RimM is a bacterial maturation factor that assists assembly of the small ribosomal subunit. The target here was the Spiroplasma protein, or possibly one domain of it, and its partner was an 80-residue minibinder. The site combined a largely nonpolar patch of strands with neighboring helices and loops bearing polar and acidic groups. All structures and outcomes described here came from computation, and none from experiment.

Target sequence: MDIRNELIQVGKISTSHGIKGELKFKIDSNFIDNSNWDNATIFLSGSETQIIPAVVERSFYKNNHLIVKLYDYNSINEIQEILGKYVLIKKNNQLVSEVKNSINFKVYFEEKLFGEVIEELNNTAQKVLRVKYFNSDQSILVPMVERFVVDIDEVSQKIFLQNLKELL

Starting binder sequence: MEVDVKRKDDLVTLTWKSKKPIPLETFARMASALLKVAFPEAKEIAKLGFDDPKDVLKMIDKLIKEGKLKIEFILEEEEN

This is the structural model for those sequences.
Amino acid sequence: MDIRNELIQVGKISTSHGIKGELKFKIDSNFIDNSNWDNATIFLSGSETQIIPAVVERSFYKNNHLIVKLYDYNSINEIQEILGKYVLIKKNNQLVSEVKNSINFKVYFEEKLFGEVIEELNNTAQKVLRVKYFNSDQSILVPMVERFVVDIDEVSQKIFLQNLKELL
Amino acid sequence: MEVDVKRKDDLVTLTWKSKKPIPLETFARMASALLKVAFPEAKEIAKLGFDDPKDVLKMIDKLIKEGKLKIEFILEEEEN
């Protein structure tokens, strides 16, 4: 079914909250919640071919949990059919941002495969990459600045370095 | 209640499967959401609201007359 080509899974309805149809909405760790979900359109899925469209009537956070109340689901009895279902939203919706990092990117130096990013360290004002050598368990730290990083290709998942001998 | 969405060529078929009759306002909210996903390039559908169900019904009628949409309802029997 091609409707799913327009949707992205962002979490699931985990449990009830209270007795008036409110629900805990657990957003997957791959995403950052950017938004007020009020009046947002979501899609609940338990199978490949069947989708339950819903609209968020109101939303709020309590104890770091996102709580939603959906239109048309007003009691504990009514929500039973949707507990545990995955939540999908339309692609390119600003409701969430995808967590982006460079872990597993291939690292090139002087046009040769040098290694792979295995860690990102955010210790001060700049990001530092831990790069494992291609044929070794050893690694080096590369500051993510233009002196060392020539280019980052997010599509091919490649990073191109220069001046690497300064770090050895 | 569930909606099955199928596309074959230029025809989108929406099949509502429910144990209860679907209130008009509920249908309008769900249909508006589904039409925006099923017809992502259609500007007038992107602007479609659900506050007035008549707007959704007019869009549905237009799409049916154009041969782009089919709607089916299945009322399920409840078992005890």

In the starting model, the binder's first strand paired through Val3 with the backbone of target Ile51. Its first helix laid Met30, Ala33, Leu34 and Val37 across a surface that included target Phe43 and Pro53, while Thr26 and Arg29 of the same helix met target Asp72. This design was the first baseline. Each variant was made from the baseline of the moment and compared with it.

The first variant carried aspartate in place of Arg29 and tryptophan in place of Phe50. Its predicted interaction with the target suffered greatly. Arg29 had formed a salt bridge with target Asp72 and rested against target Val55 and Tyr71, while Phe50, in a binder loop, had also touched Val55. The variant could not be placed reliably on the target. Aspartate would bring a negative charge toward Asp72, and tryptophan might crowd Val55, but their effects could not be separated.

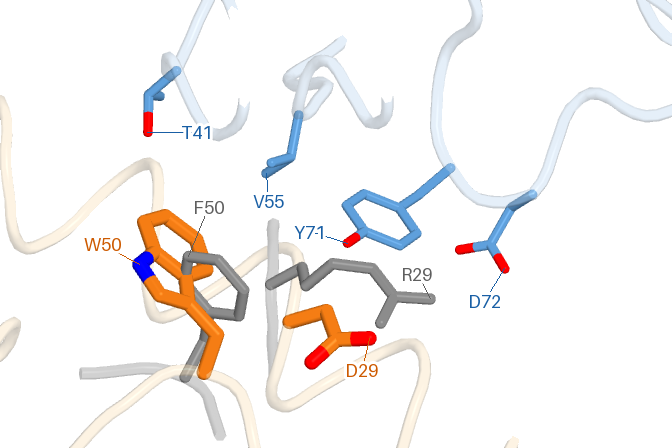
Aspartate in place of Arg29 and tryptophan in place of Phe50, near target Thr41, Val55, Tyr71 and Asp72, with old side chains gray, new ones orange and target residues blue. These views use one predicted model apiece and draw its polar contacts as dashes; the text follows the consensus of the predictions, so the two can differ.

With glutamate in place of Arg29 and glutamate in place of Asp61, predicted affinity was far lower. Asp61, in the binder's third helix, had made no consistent contact with the target, so suspicion fell mainly on position 29, where an acid again replaced the partner of target Asp72. No dependable model of the complex emerged, and repulsion between the carboxylates remained an inference.

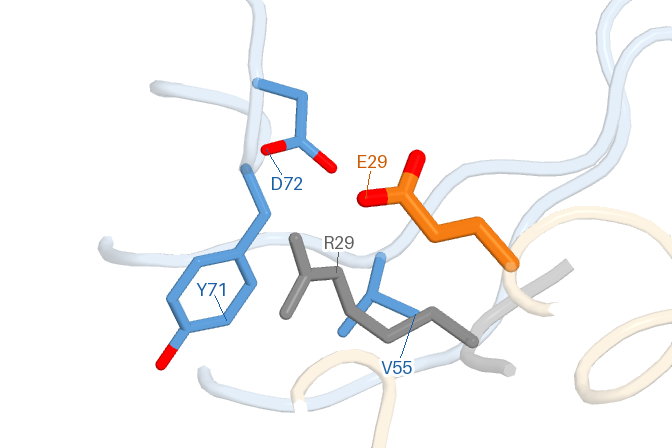
Glutamate in place of Arg29, with target Val55, Tyr71 and Asp72.

Phenylalanine in place of Thr26 gave a binder predicted to be severely impaired. The threonine had lain against target Asp72 and formed a hydrogen bond with it, whereas the variant had no well-defined binding arrangement. A bulky, nonpolar ring was plausibly a poor neighbor for a carboxylate, which needs water or polar groups around it.

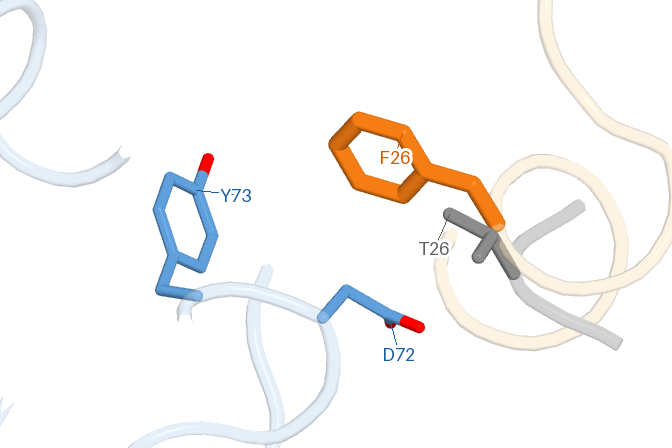
Phenylalanine in place of Thr26, with target Asp72 and Tyr73.

For lysine in place of Arg29, computed affinity worsened sharply, and the binder's position on the target became uncertain. Lysine preserved the positive charge, so charge alone apparently did not account for the role of arginine. The flat guanidinium group reaches farther and offers more hydrogen-bond donors than an ammonium group. It may have let Arg29 engage target Asp72 while the side chain also lay against target Val55 and Tyr71.

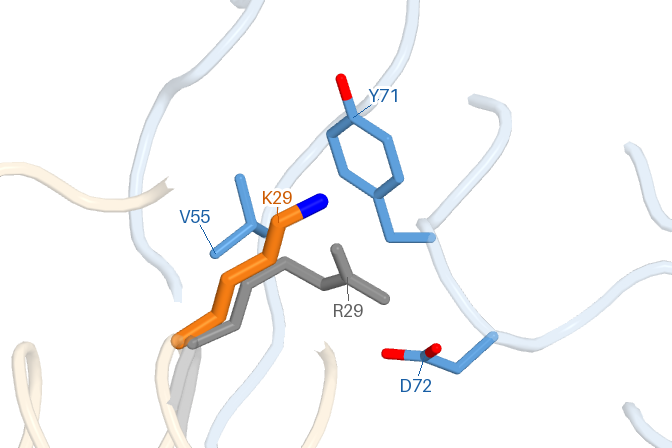
Lysine in place of Arg29, laid onto the earlier design's pose, with target Val55, Tyr71 and Asp72.

The variant with arginine in place of Glu2 was expected to keep about the affinity of the baseline. Glu2, in the binder's first strand, had formed a hydrogen bond with target Gln50 and touched both that residue and Ile52. Arginine gave up the Ile52 contact but retained the interactions with Gln50. A glutamine amide can both donate and accept hydrogen bonds, which may explain why either charge was tolerated. The baseline stayed as it was.

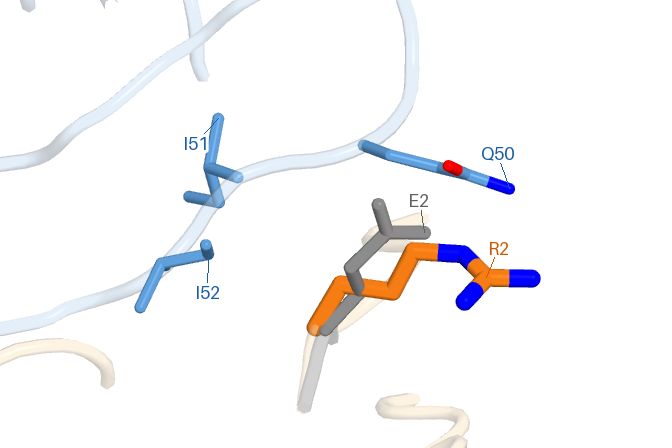
Arginine in place of Glu2, with target Gln50, Ile51 and Ile52.

With leucine in place of Arg29, the modelled interaction suffered heavily, and no trustworthy complex was obtained. Leucine could in principle supply nonpolar contact with target Val55 and Tyr71, but it had nothing to offer Asp72. Together with the lysine and acidic replacements, this suggested that the site needed arginine's particular combination of charge, reach and shape.

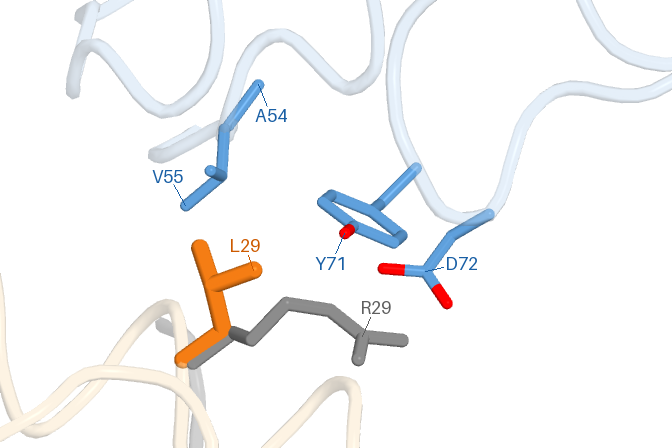
Leucine in place of Arg29, laid onto the earlier design's pose, with target Ala54, Val55, Tyr71 and Asp72.

Once isoleucine stood in place of Met30, predicted affinity was lower. Methionine had rested on target Pro53, and the variant's placement was too uncertain to show what became of that contact. Both residues are hydrophobic, so shape was the likelier cause. Isoleucine branches at its beta carbon, putting bulk close to the helix backbone, where it might have hindered the approach to the proline.

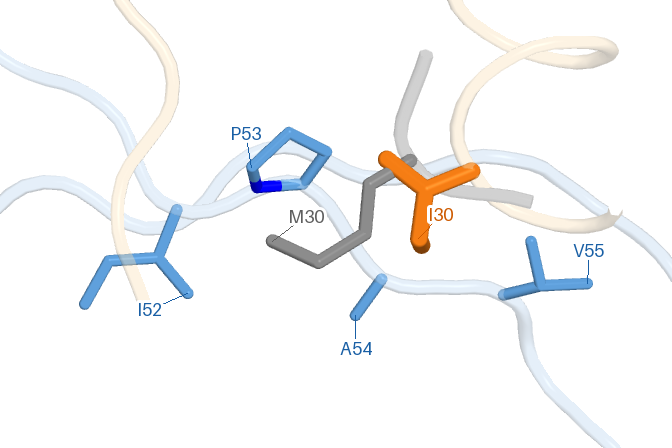
Isoleucine in place of Met30, with target Ile52, Pro53, Ala54 and Val55.

Asparagine in place of Asp51 yielded a binder predicted to be improved. The aspartate, in a binder loop, had no persistent target contact, and the asparagine only grazed target Tyr71. So faint a contact hardly explained the gain. One possibility was that removing a negative charge eased the approach to the region around target Asp72. This variant became the baseline.

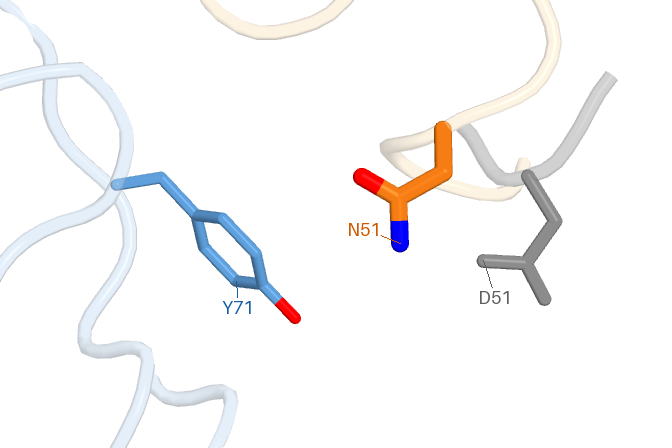
Asparagine in place of Asp51, with target Tyr71.

For phenylalanine in place of Met1 together with serine in place of Ala38, computed affinity worsened. The binder's first residue kept its backbone hydrogen bond to target Glu81, and position 38, in the first helix, still just brushed target Ile3. Elsewhere, binder Val37 exchanged contact with target Glu6 for contact with Lys90, and binder Pro40 met Glu6. These small shifts did not account for the decline or point to either replacement, and both were left behind.

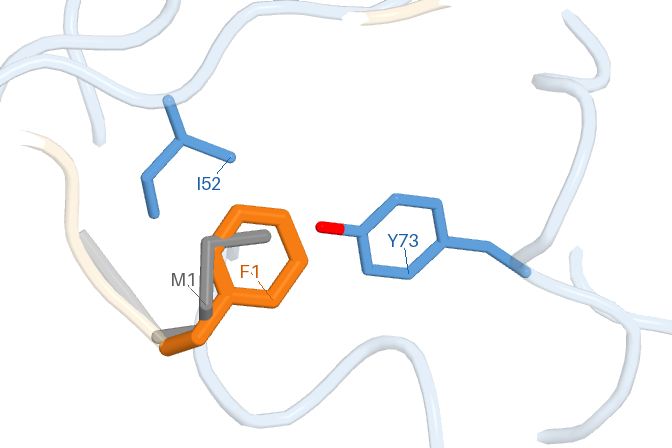
Phenylalanine in place of Met1, with target Ile52 and Tyr73.

The variant with glutamine in place of Thr26 was expected to gain affinity. Glutamine remained against target Asp72, although the hydrogen bond made by threonine was gone. That bond was evidently dispensable, and the contacts left the gain unexplained. Glutamine generally suits a helix better than beta-branched threonine does, and unlike phenylalanine it is flexible and polar enough to sit comfortably beside a carboxylate. Gln26 joined Asn51 in the baseline.

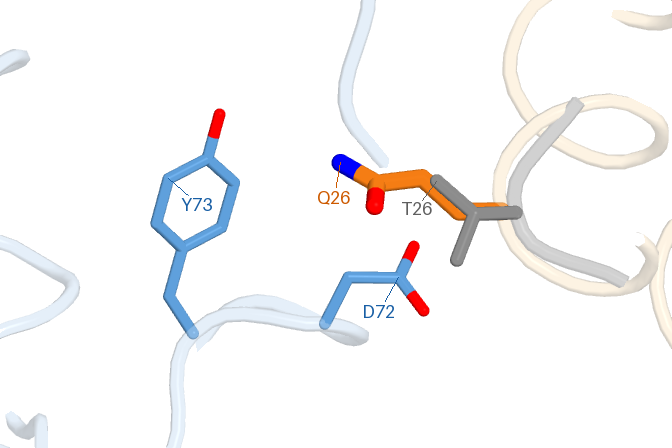
Glutamine in place of Thr26, with target Asp72 and Tyr73.

With tryptophan in place of Gln26, the predicted interaction suffered. The indole kept the contact with target Asp72 and reached Tyr73 as well, while binder Glu2 gained a hydrogen bond to target Gln50 and lost touch with Ile52. The broader contact at position 26 thus brought no net benefit. Both aromatic residues tried there had fared poorly, suggesting that a rigid ring fitted badly beside Asp72. Glutamine was retained.

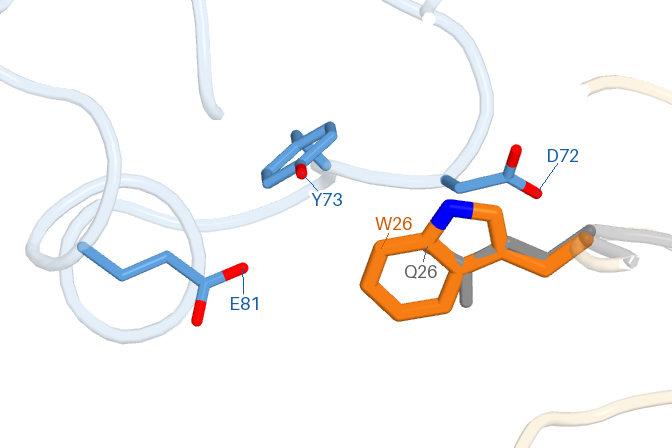
Tryptophan in place of Gln26, with target Asp72, Tyr73 and Glu81.

Once threonine stood in place of Val3, modelled affinity was lower. The backbone pairing with target Ile51 survived, and threonine added a hydrogen bond to that residue's backbone and a contact with target Pro53. Binder Arg29 also settled against target Asp72. However, binder Glu2, Ala33 and Leu34 lost their contacts with target Ile52, Thr41 and Ile51, respectively. Since threonine and valine are similar in shape, the hydroxyl may have cost more in lost hydration and disturbed packing than its bond repaid. Valine stayed.

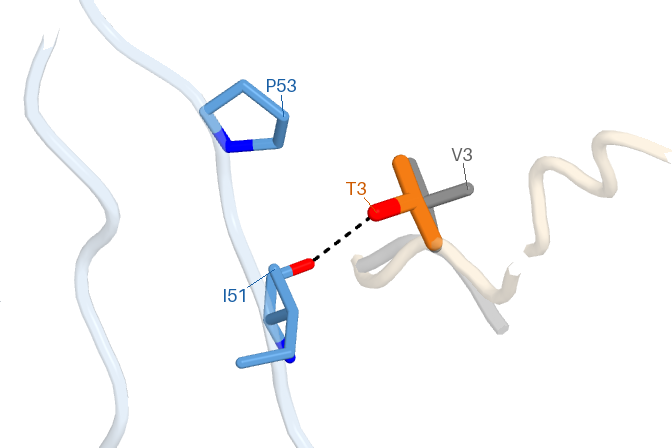
Threonine in place of Val3, with target Ile51 and Pro53.

Alanine in place of Met30, combined with methionine in place of Ala33, gave a binder predicted to be greatly impaired. Met30 had covered target Pro53, and Ala33 had fitted against target Thr41 and Phe43. The variant found no convincing position on the target. A long side chain where a methyl group had sufficed could have held the helix away from the strands, but trimming residue 30 might also have contributed, and neither replacement was tried alone.

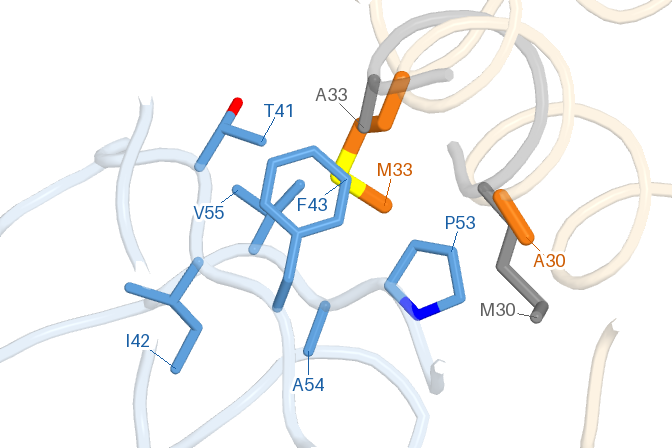
Methionine in place of Ala33 and alanine in place of Met30, with target Thr41, Ile42, Phe43, Pro53, Ala54 and Val55.

For phenylalanine in place of Glu2, predicted affinity worsened. In the baseline model, the glutamate touched target Gly46, Ser47, Gln50 and Ile52 and formed hydrogen bonds with Ser47, including its backbone. Phenylalanine kept only the contact with Gln50. Given the earlier tolerance of arginine, this position appeared to need a flexible side chain capable of hydrogen bonding more than any particular charge. Glu2 was kept.

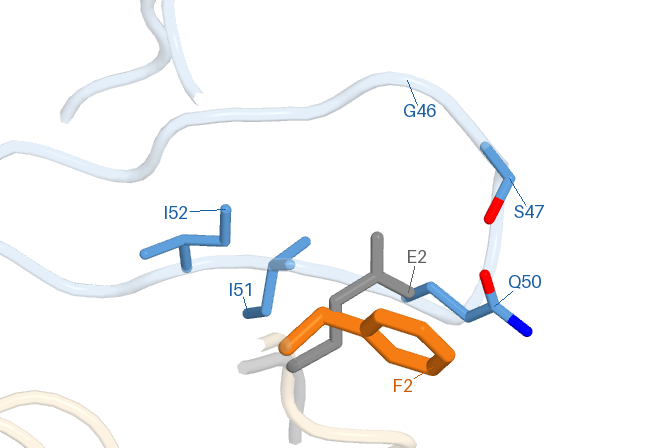
Phenylalanine in place of Glu2, with target Gly46, Ser47, Gln50, Ile51 and Ile52.

The variant with serine in place of Met30 and methionine in place of Ala38 was expected to gain affinity. Serine still met target Pro53 despite its small size. Methionine lay against target Ile3, whereas the baseline's alanine had only skimmed target Met1. Binder Asn51 gained a hydrogen bond to target Tyr71, Glu2 gained one to Gln50, and Val3 touched Pro53. Binder Glu2 and Leu34 lost contact with target Ile52 and Ile51, respectively. A smaller residue at 30 may have let the helix settle while a longer one at 38 extended the nonpolar contact, but the credit belonged to the pair. Both were carried forward.

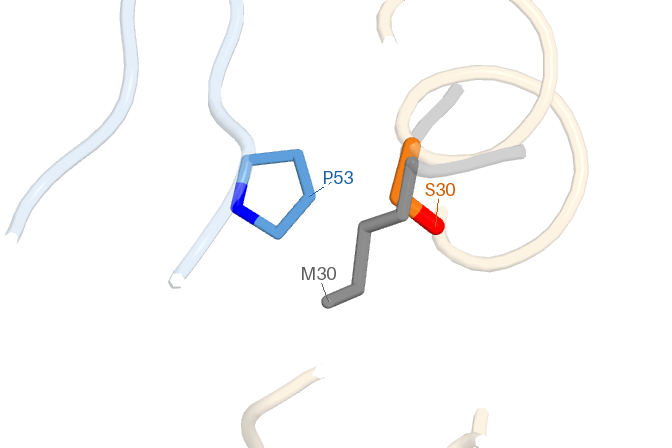
Serine in place of Met30, with target Pro53.

This variant was the best design overall. It differed from the start by Gln26, Ser30, Met38 and Asn51, its predicted binding was far better, and its interface was modelled with confidence.

Final binder sequence: MEVDVKRKDDLVTLTWKSKKPIPLEQFARSASALLKVMFPEAKEIAKLGFNDPKDVLKMIDKLIKEGKLKIEFILEEEEN

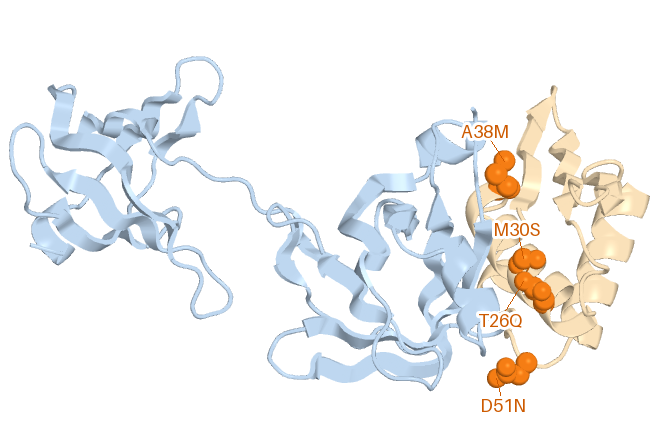
The whole final complex, with the target pale blue, the binder pale orange and the side chains that differ from the start shown as orange spheres.

The predictions favored a binder that met target Asp72 with arginine at position 29, where lysine, leucine and both acid-bearing variants fared very poorly. Nearby, they favored neutral amides: glutamine at 26 and asparagine at 51, the latter within reach of target Tyr71. On the binder strand, they preferred valine to threonine at 3, where the backbone paired with target Ile51, and accepted either glutamate or arginine at 2, beside Gln50.

The nonpolar core of the modelled interface rested on binder Ala33 and Leu34 over target Phe43, with Val37 extending toward Ile3 and Leu7 and binder Phe50 against target Val55. Keeping position 33 small appeared prudent, though its replacement was never isolated, and serine at 30 and methionine at 38 were supported only in combination. The predictions disfavored aromatic rings at 2 and 26 and beta-branched isoleucine at 30, and they did not reward an added contact or hydrogen bond when the side chain seemed ill suited to its surroundings.